The binder covers a patch of 6-carboxytetrahydropterin synthase from Methanosarcinales in which a short helical stretch, rich in phenylalanine, lies beside strands and loops bearing polar and charged side chains. The binder itself is a helical miniprotein of 64 residues.

Target sequence: MSIEKETMKLFIEINTRFEGMHRWDNAPEAVFFLRNTHRHEFHVQARIQTYHDDRELEFILVKKQIEEWIRALSFDLGQKSCEMLAKELAAFLLDKYGDGRQRHVEVKVSEDGENGALVLYDGC

Starting binder sequence: SRRERRVIADAFDEFYRNLRDAAERGRLTPLARRFYRKQYRDFVRLFRRYGLRADYRPVRRLFR

The two are predicted to dock like this:
Amino acid sequence: MSIEKETMKLFIEINTRFEGMHRWDNAPEAVFFLRNTHRHEFHVQARIQTYHDDRELEFILVKKQIEEWIRALSFDLGQKSCEMLAKELAAFLLDKYGDGRQRHVEVKVSEDGENGALVLYDGC
Amino acid sequence: SRRERRVIADAFDEFYRNLRDAAERGRLTPLARRFYRKQYRDFVRLFRRYGLRADYRPVRRLFR
């Protein structure tokens, strides 16, 4: 058996950023200051499995779709966490590109290029 | 947009009140101080970008 048949998954990777404000009303006392509405530059990384190596999904076009999804977000994200944003984007990508095949999708959303959340949807 | 400017202005008023309250209650730990300094820099940048104006002297005094 070839290694490609058993172990390899091929992905495209998209990177983008956006600015937004959020808060956490129930932040614990140790980080009480997170209760204040505050600004981040959110960094977004998405990885979407492809089924062949000749541009099955074209990443400039996928990036355009992700950025359109981002533009639909309110600047005031309210109480949305990095985890919530990552889950929402992953759901959007699965809906848009799933095509009856359960693609592997990873989405990472981080604050200012630092700490963040990773969501992993393991496809077939 | 006018909505974005309102969000930013309201957030700045909240930031000032919370920073002041933290200072008065002795809650400006090194972590909180670092976070509030970043917030201050972010607001200065946002105000400049969105054409908002503020007197920053009351904020700066709380960091001394």
């Amino acid at each position: 058996m070839s290694i490609e048949k058993e172990t390899m998954k091929l992905f495209i990777e998209i990177n983008t950023r956006f600015e937004g404000m959020h808060r956490w009303d129930n932040a614990p006392e140790a980080v009480f200051f997170l209760r204040n509405t505050h600004r981040h530059e959110f960094h977004v990384q998405a990885r979407i499995q492809t089924y062949h190596d000749d541009r099955e999904l074209e990443f400039i076009l996928v990036k355009k779709q992700i950025e359109e999804w981002i533009r639909a977000l309110s600047f005031d994200l309210g109480q949305k966490s990095c985890e919530m944003l990552a889950k929402e984007l992953a759901a959007f990508l699965l809906d848009k590109y799933g095509d009856g095949r359960q693609r592997h999708v990873e989405v990472k959303v981080s604050e200012d290029g630092e700490n963040g959340a990773l969501v992993l949807y393991d496809g077939c | 947009s006018r909505r974005e400017r309102r969000v930013i202005a309201d957030a700045f008023d909240e930031f000032y009140r919370n920073l002041r309250d933290a200072a008065e209650r002795g809650r400006l730990t090194p972590l909180a101080r670092r976070f509030y300094r970043k917030q201050y820099r972010d607001f200065v940048r946002l105000f400049r970008r969105y054409g908002l104006r503020a007197d920053y002297r009351p904020v700066r005094r709380l960091f001394r």

The target's helical stretch runs from F32 to R35 and leads through N36 and T37 into a strand carrying H38 and R39. Its E19, M21, F75, D76 and D112 complete most of the covered surface, which the binder meets with its first two helices and the loop between them. All structures and outcomes here are computed, not measured, and real binding may differ. Each round modifies the incumbent, the best design so far, and is compared with it.

## Round 1: L46I

With L46I, in the second helix, predicted binding is weaker. Leucine rests against the target's R39, whereas isoleucine meets its E19, and the binder's V7, I8 and A11 lose contact with the target's D76, F75 and T37, respectively. Branching closer to the backbone may shift how the binder sits. The starting design remains the incumbent.

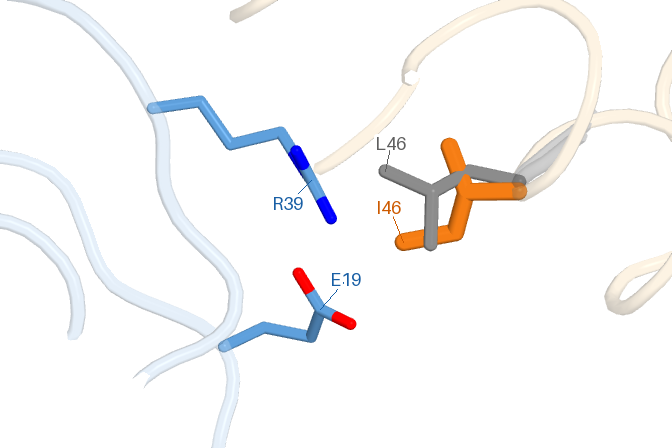
L46I near the target's E19 and R39, with the old binder laid onto the new pose, the old side chain gray, the new one orange and target residues blue. Dashes in these pictures mark polar contacts in a single prediction; a bond that most other predictions lack is treated as absent in the text.

## Round 2: A11L/F43L/L46G

The combination A11L/F43L/L46G is predicted to be neutral and is not retained. In the first helix, leucine 11 keeps alanine's contacts with the target's M21 and T37 and also reaches its R39. Binder positions 43 and 46 lose their steady contacts with M21 and R39. Gains and losses may cancel, but the individual effects cannot be separated.

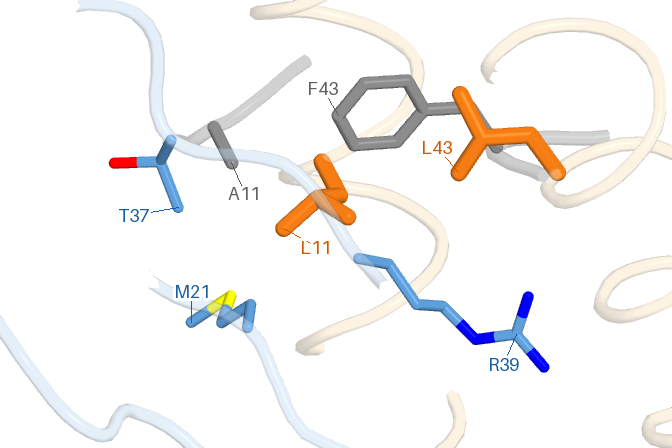
A11L and F43L with the target's M21, T37 and R39.

## Round 3: F63L

F63L is predicted to be deleterious, and the incumbent stands. Neither side chain at this third-helix position touches the target steadily, so the interface contacts offer no explanation. An effect on the binder's own fold is possible.

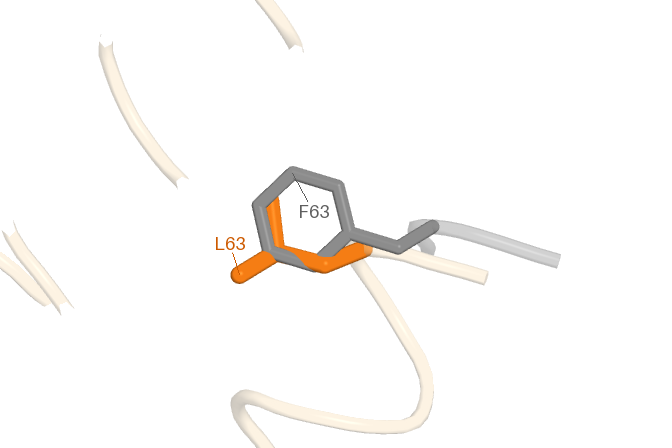
F63L, with no target residue close enough to be drawn.

## Round 4: A22F

Predicted binding is weaker after A22F, in the first helix, and alanine stays. Both residues touch the target's F32, but with phenylalanine present the binder's R27 leaves that ring and its E14 loses its hydrogen bonds to the target's T37. The added bulk probably disturbs a close fit.

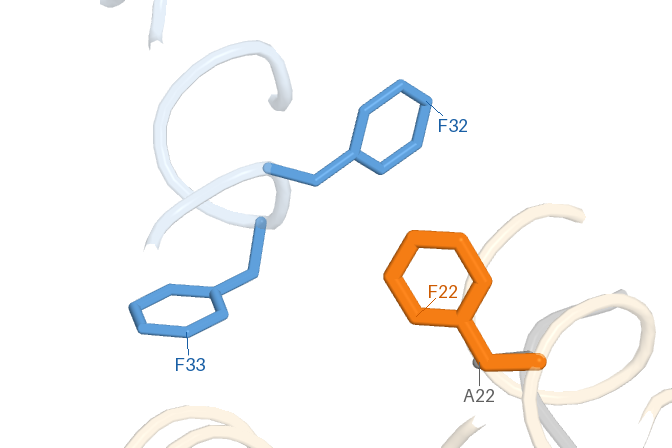
A22F beside the target's F32 and F33.

## Round 5: R49Y

The second-helix replacement R49Y is predicted to be deleterious and is discarded. Arginine forms a salt bridge with the target's E19, despite lying near the target's positively charged R39. Tyrosine makes no steady contact, and the binder's K38 also loses its hydrogen bond to the R39 backbone. The charge pair may help hold this helix in place.

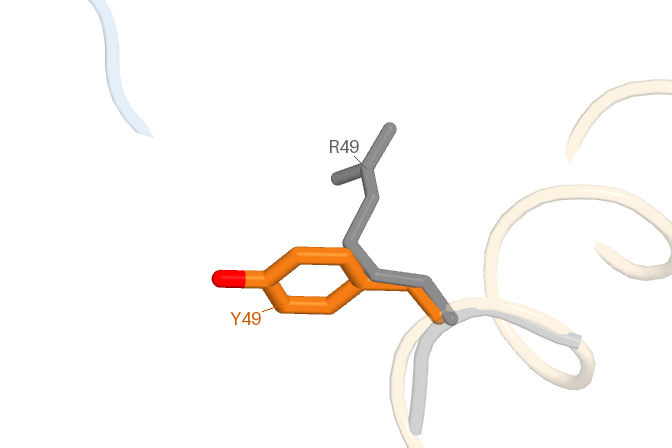
R49Y, with the old binder laid onto the new pose and no target residue near enough to be drawn.

## Round 6: R49A

For R49A, predicted binding is weaker, so arginine is kept. The bridge to the target's E19 disappears, as does the contact between the binder's F43 and the target's M21. Since a small and a large uncharged residue fare alike, the missing charge is a likelier cause than size.

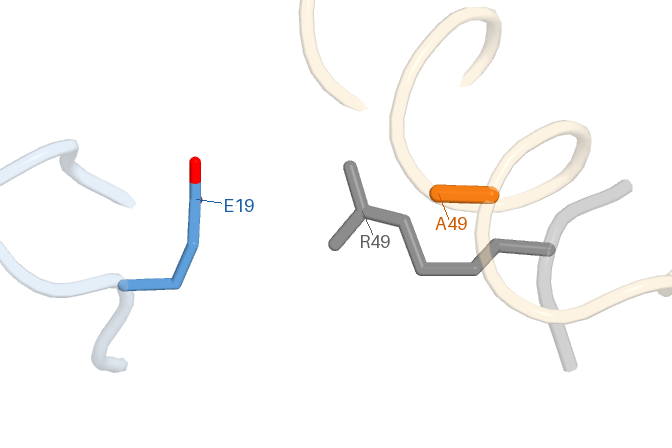
R49A and the target's E19.

## Round 7: Q39R

Q39R, in the second helix, is predicted to be deleterious and is not adopted. Arginine lies against the target's H38 as glutamine does, but the binder's V7, A11 and Y36 lose contact with the target's D76, T37 and F32, respectively. A longer, charged side chain may fit this central position poorly.

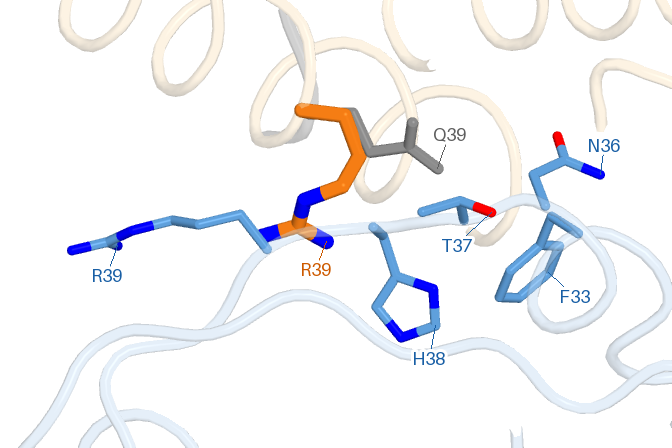
Q39R among the target's F33, N36, T37, H38 and R39.

## Round 8: R27Q

When the connecting loop receives R27Q, predicted binding is weaker, leaving the incumbent unchanged. Both side chains touch the target's F32, but the salt bridge to its E29 becomes a hydrogen bond. Glutamine removes a like-charge approach to the target's R35, yet this apparently does not repay the loss, and it adds no new nonpolar contact.

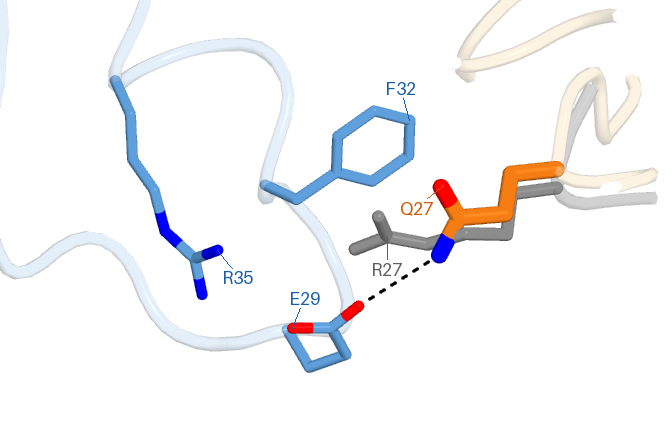
R27Q with the target's E29, F32 and R35.

## Round 9: E14Y/L31K/F43V

E14Y/L31K/F43V is predicted to be strongly deleterious and is dropped. In the incumbent, the binder's E14 hydrogen-bonds to the target's T37, L31 contacts its F33, and F43 contacts its M21. The variant cannot be placed on the target with confidence, so its contacts are unknown. Altering polar and hydrophobic sites together leaves the cause unresolved.

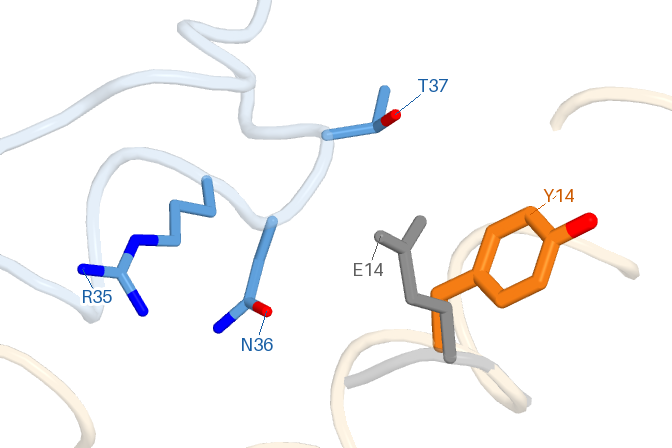
E14Y near the target's R35, N36 and T37, with the variant laid onto the earlier design's pose.

## Round 10: A11V/A22M/K38R

Predicted binding is much weaker with A11V/A22M/K38R, and none of these is kept. Valine 11 retains the target's M21 but loses T37, while methionine 22 still touches its F32. In the second helix, arginine 38 pairs with the target's E114, giving up lysine's salt bridge to D112 and hydrogen bond to the R39 backbone. Crowding and the redirected charge could both contribute.

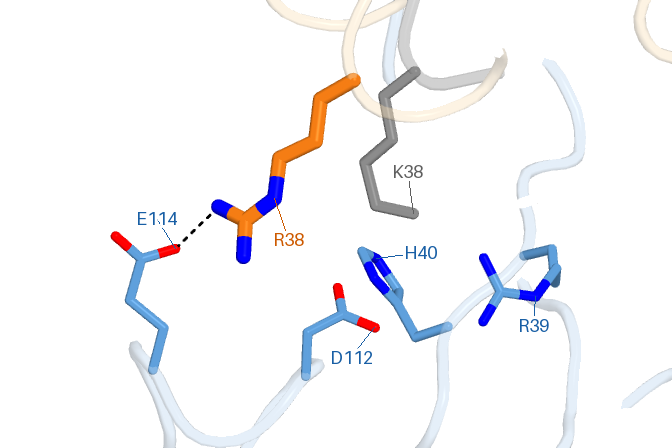
K38R with the target's R39, H40, D112 and E114.

## Round 11: F15N

With F15N, in the first helix, predicted binding is stronger. Phenylalanine has no steady target contact, whereas asparagine lies against the target's N36 and hydrogen-bonds to the backbone of T37. A compact amide appears to suit this polar loop, supplying a bond that a phenyl ring cannot. This variant becomes the incumbent.

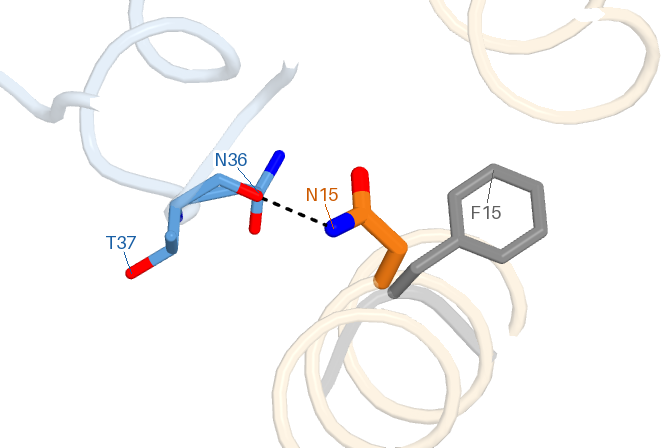
F15N beside the target's N36 and T37.

## Round 12: A11Y

A11Y is predicted to be strongly deleterious, and alanine is retained. Tyrosine still touches the target's M21 and T37, but along the same helix the binder's E4, V7 and E14 lose their packing against the target's F75, D76 and N36, respectively. Leucine is tolerated here in the combination of round 2, so the larger, rigid ring may be what pries the helix away.

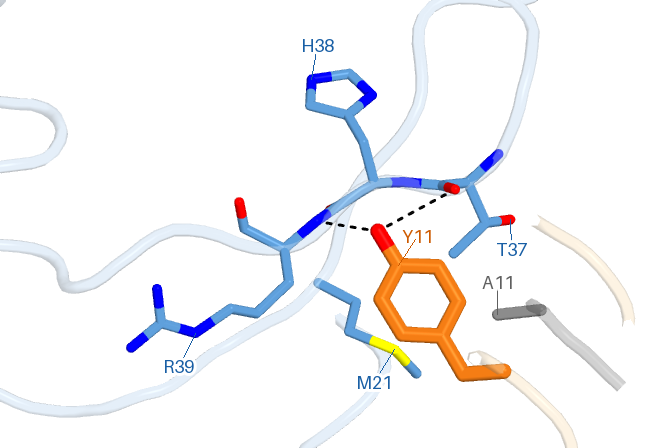
A11Y with the target's M21, T37, H38 and R39.

## Round 13: N18R/D42G/F43Y

Under N18R/D42G/F43Y, predicted binding is weaker, and the incumbent holds. Arginine 18 touches the target's N36 without asparagine's hydrogen bond, glycine 42 forfeits the salt bridge to the target's R39, and tyrosine 43 contacts R39 in place of M21. New salt bridges from the binder's R34 and K38 to the target's E114 apparently fail to compensate, though no single replacement can be blamed.

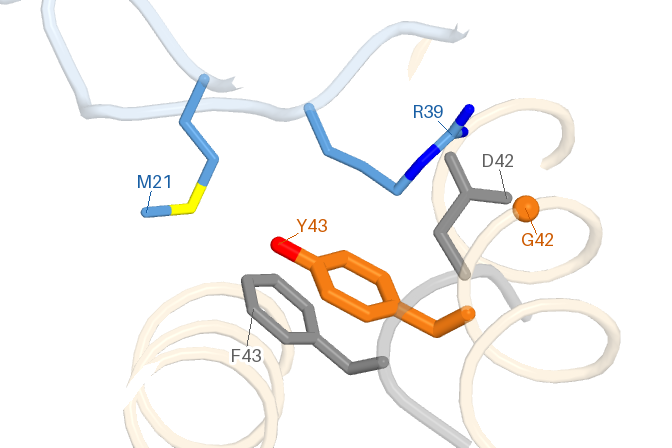
F43Y and D42G with the target's M21 and R39.

## Round 14: E14Q

The first-helix replacement E14Q is predicted to be beneficial and joins F15N in the incumbent. Glutamine keeps the contact with the target's N36 and the hydrogen bond to the T37 backbone, but loses glutamate's other bond to T37. The contacts alone therefore do not explain the gain. One possibility is that a neutral amide costs less to shield from water than a carboxylate with no charged partner.

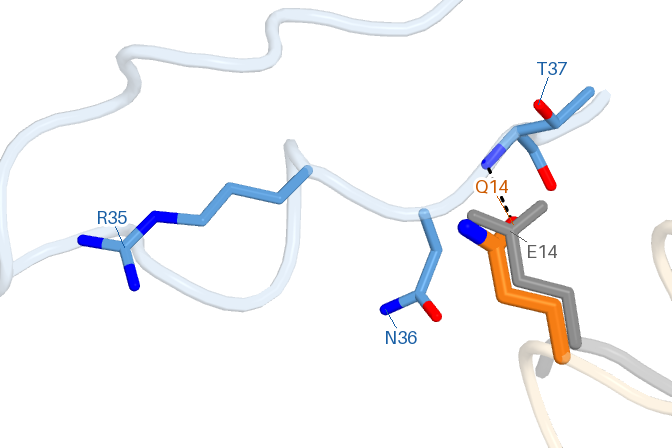
E14Q near the target's R35, N36 and T37.

## Round 15: E4I/A11E/R49T

For E4I/A11E/R49T, predicted binding is much weaker, and the set is discarded. Isoleucine 4 preserves the contact with the target's F75. Glutamate 11 still meets its M21 and T37 but brings negative charge close to its D76, and threonine 49 loses the bridge to E19. The binder's Q14 also disengages from the target's N36 and T37. Repulsion and the lost bridge are both plausible causes, the latter consistent with rounds 5 and 6.

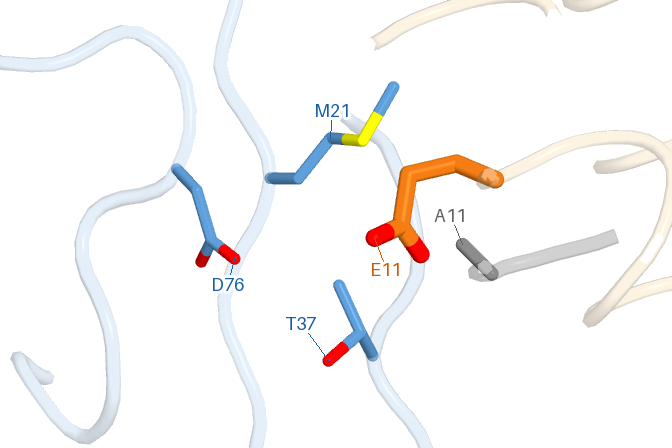
A11E with the target's M21, T37 and D76.

## Round 16: V7H/K38R/Y50F

V7H/K38R/Y50F is predicted to be deleterious and is not carried forward. Histidine 7 stays against the target's D76, and phenylalanine 50 settles on its F75, which tyrosine only grazes. Arginine 38 keeps the bridge to the target's D112 but, as in round 10, lacks lysine's hydrogen bond to the R39 backbone. This recurring loss suggests that lysine fits better, although K38R is never tested alone.

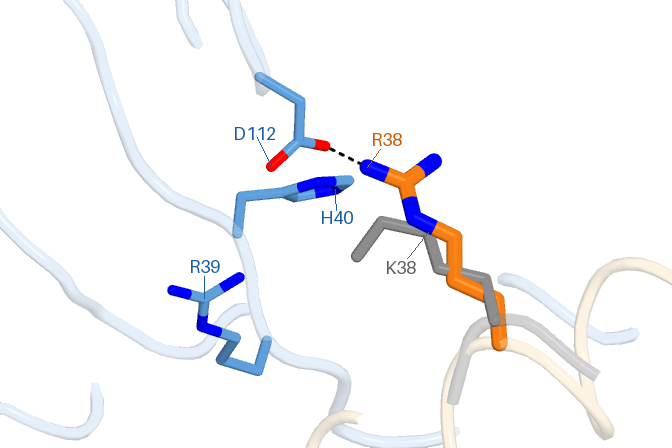
K38R beside the target's R39, H40 and D112.

## Round 17: N18S/R27I/Y36F

Predicted binding is stronger with N18S/R27I/Y36F, and all of these enter the incumbent. Serine 18 maintains a hydrogen bond to the target's N36 with less bulk. Isoleucine 27 trades the salt bridge with the target's E29 for contact with its F32, which arginine no longer touches at this stage. Phenylalanine 36 gives up tyrosine's hydrogen bond to N36 and covers the target's F32 as well as F33. Better burial of these rings may outweigh the lost polar bonds, but the credit belongs to the set.

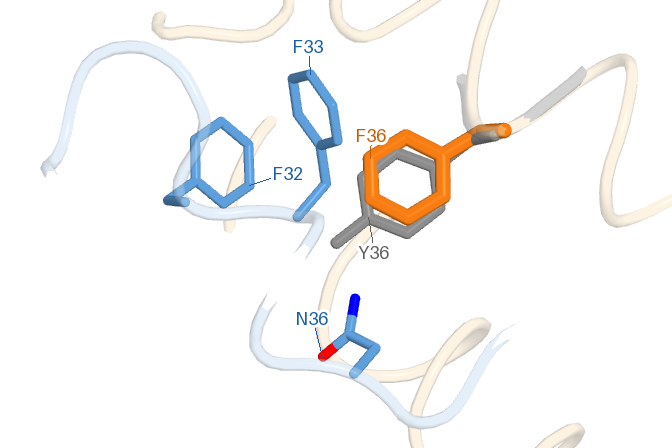
Y36F with the target's F32, F33 and N36.

## Round 18: A22L

A22L is predicted to be deleterious, so alanine stays. Leucine touches the target's F32, as alanine does, but the binder's I27 and F36 both lose contact with that ring. As with phenylalanine in round 4, a larger residue here seems to displace its neighbors.

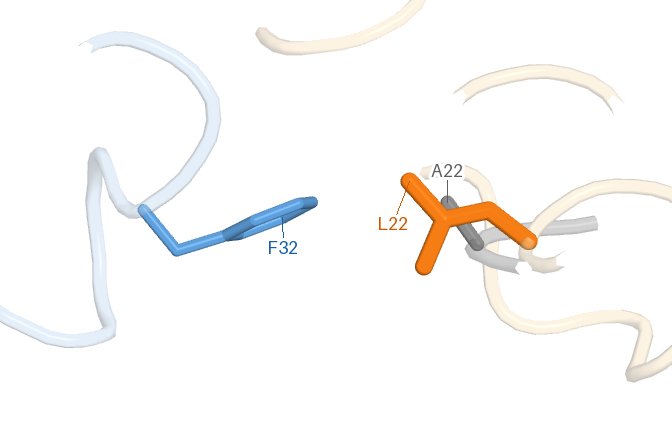
A22L against the target's F32.

## What the predictions favor

The best design overall is the incumbent from round 17, carrying E14Q/F15N/N18S/R27I/Y36F. Its predicted binding is much stronger than that of the starting design, and its interface is modelled with confidence.

Final binder sequence: SRRERRVIADAFDQNYRSLRDAAERGILTPLARRFFRKQYRDFVRLFRRYGLRADYRPVRRLFR

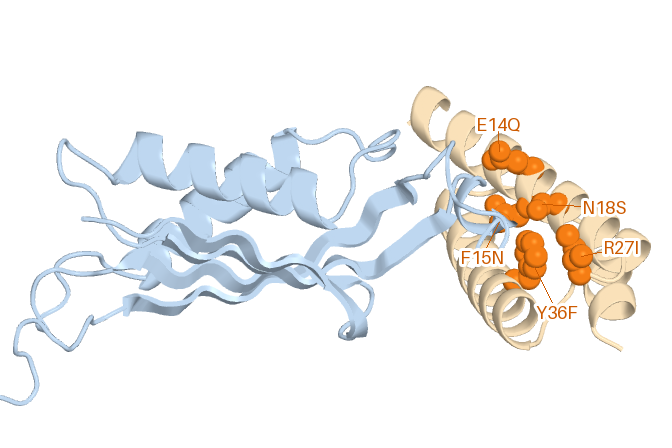
The whole final complex, with the target pale blue, the binder pale orange and side chains that differ from the start as orange spheres.

The predictions favor a nonpolar cover for the target's F32 and F33, provided by the binder's A22, I27, L31, A32, F35 and F36, with position 22 kept small. Beside it, the target's N36 and T37 are best met by neutral hydrogen-bonding residues: Q14, N15 and S18. The support is clearest for the amides at 14 and 15, each introduced alone.

Along the second helix, the favored arrangement pairs the binder's R49, D42 and K38 with the target's E19, R39 and D112, respectively, with the best evidence for R49. The binder's Q39 meets the target's H38 and the R39 backbone, while its F43 and L46 rest on the target's M21 and R39.

The predictions argue against bulk at binder position 22, tyrosine at 11, arginine at 39, isoleucine at 46 and loss of the positive charge at 49. Glutamate at 11 and arginine at 38 are suspect, though seen only in combinations. They also favor keeping the binder's F63, even though it makes no steady contact with the target.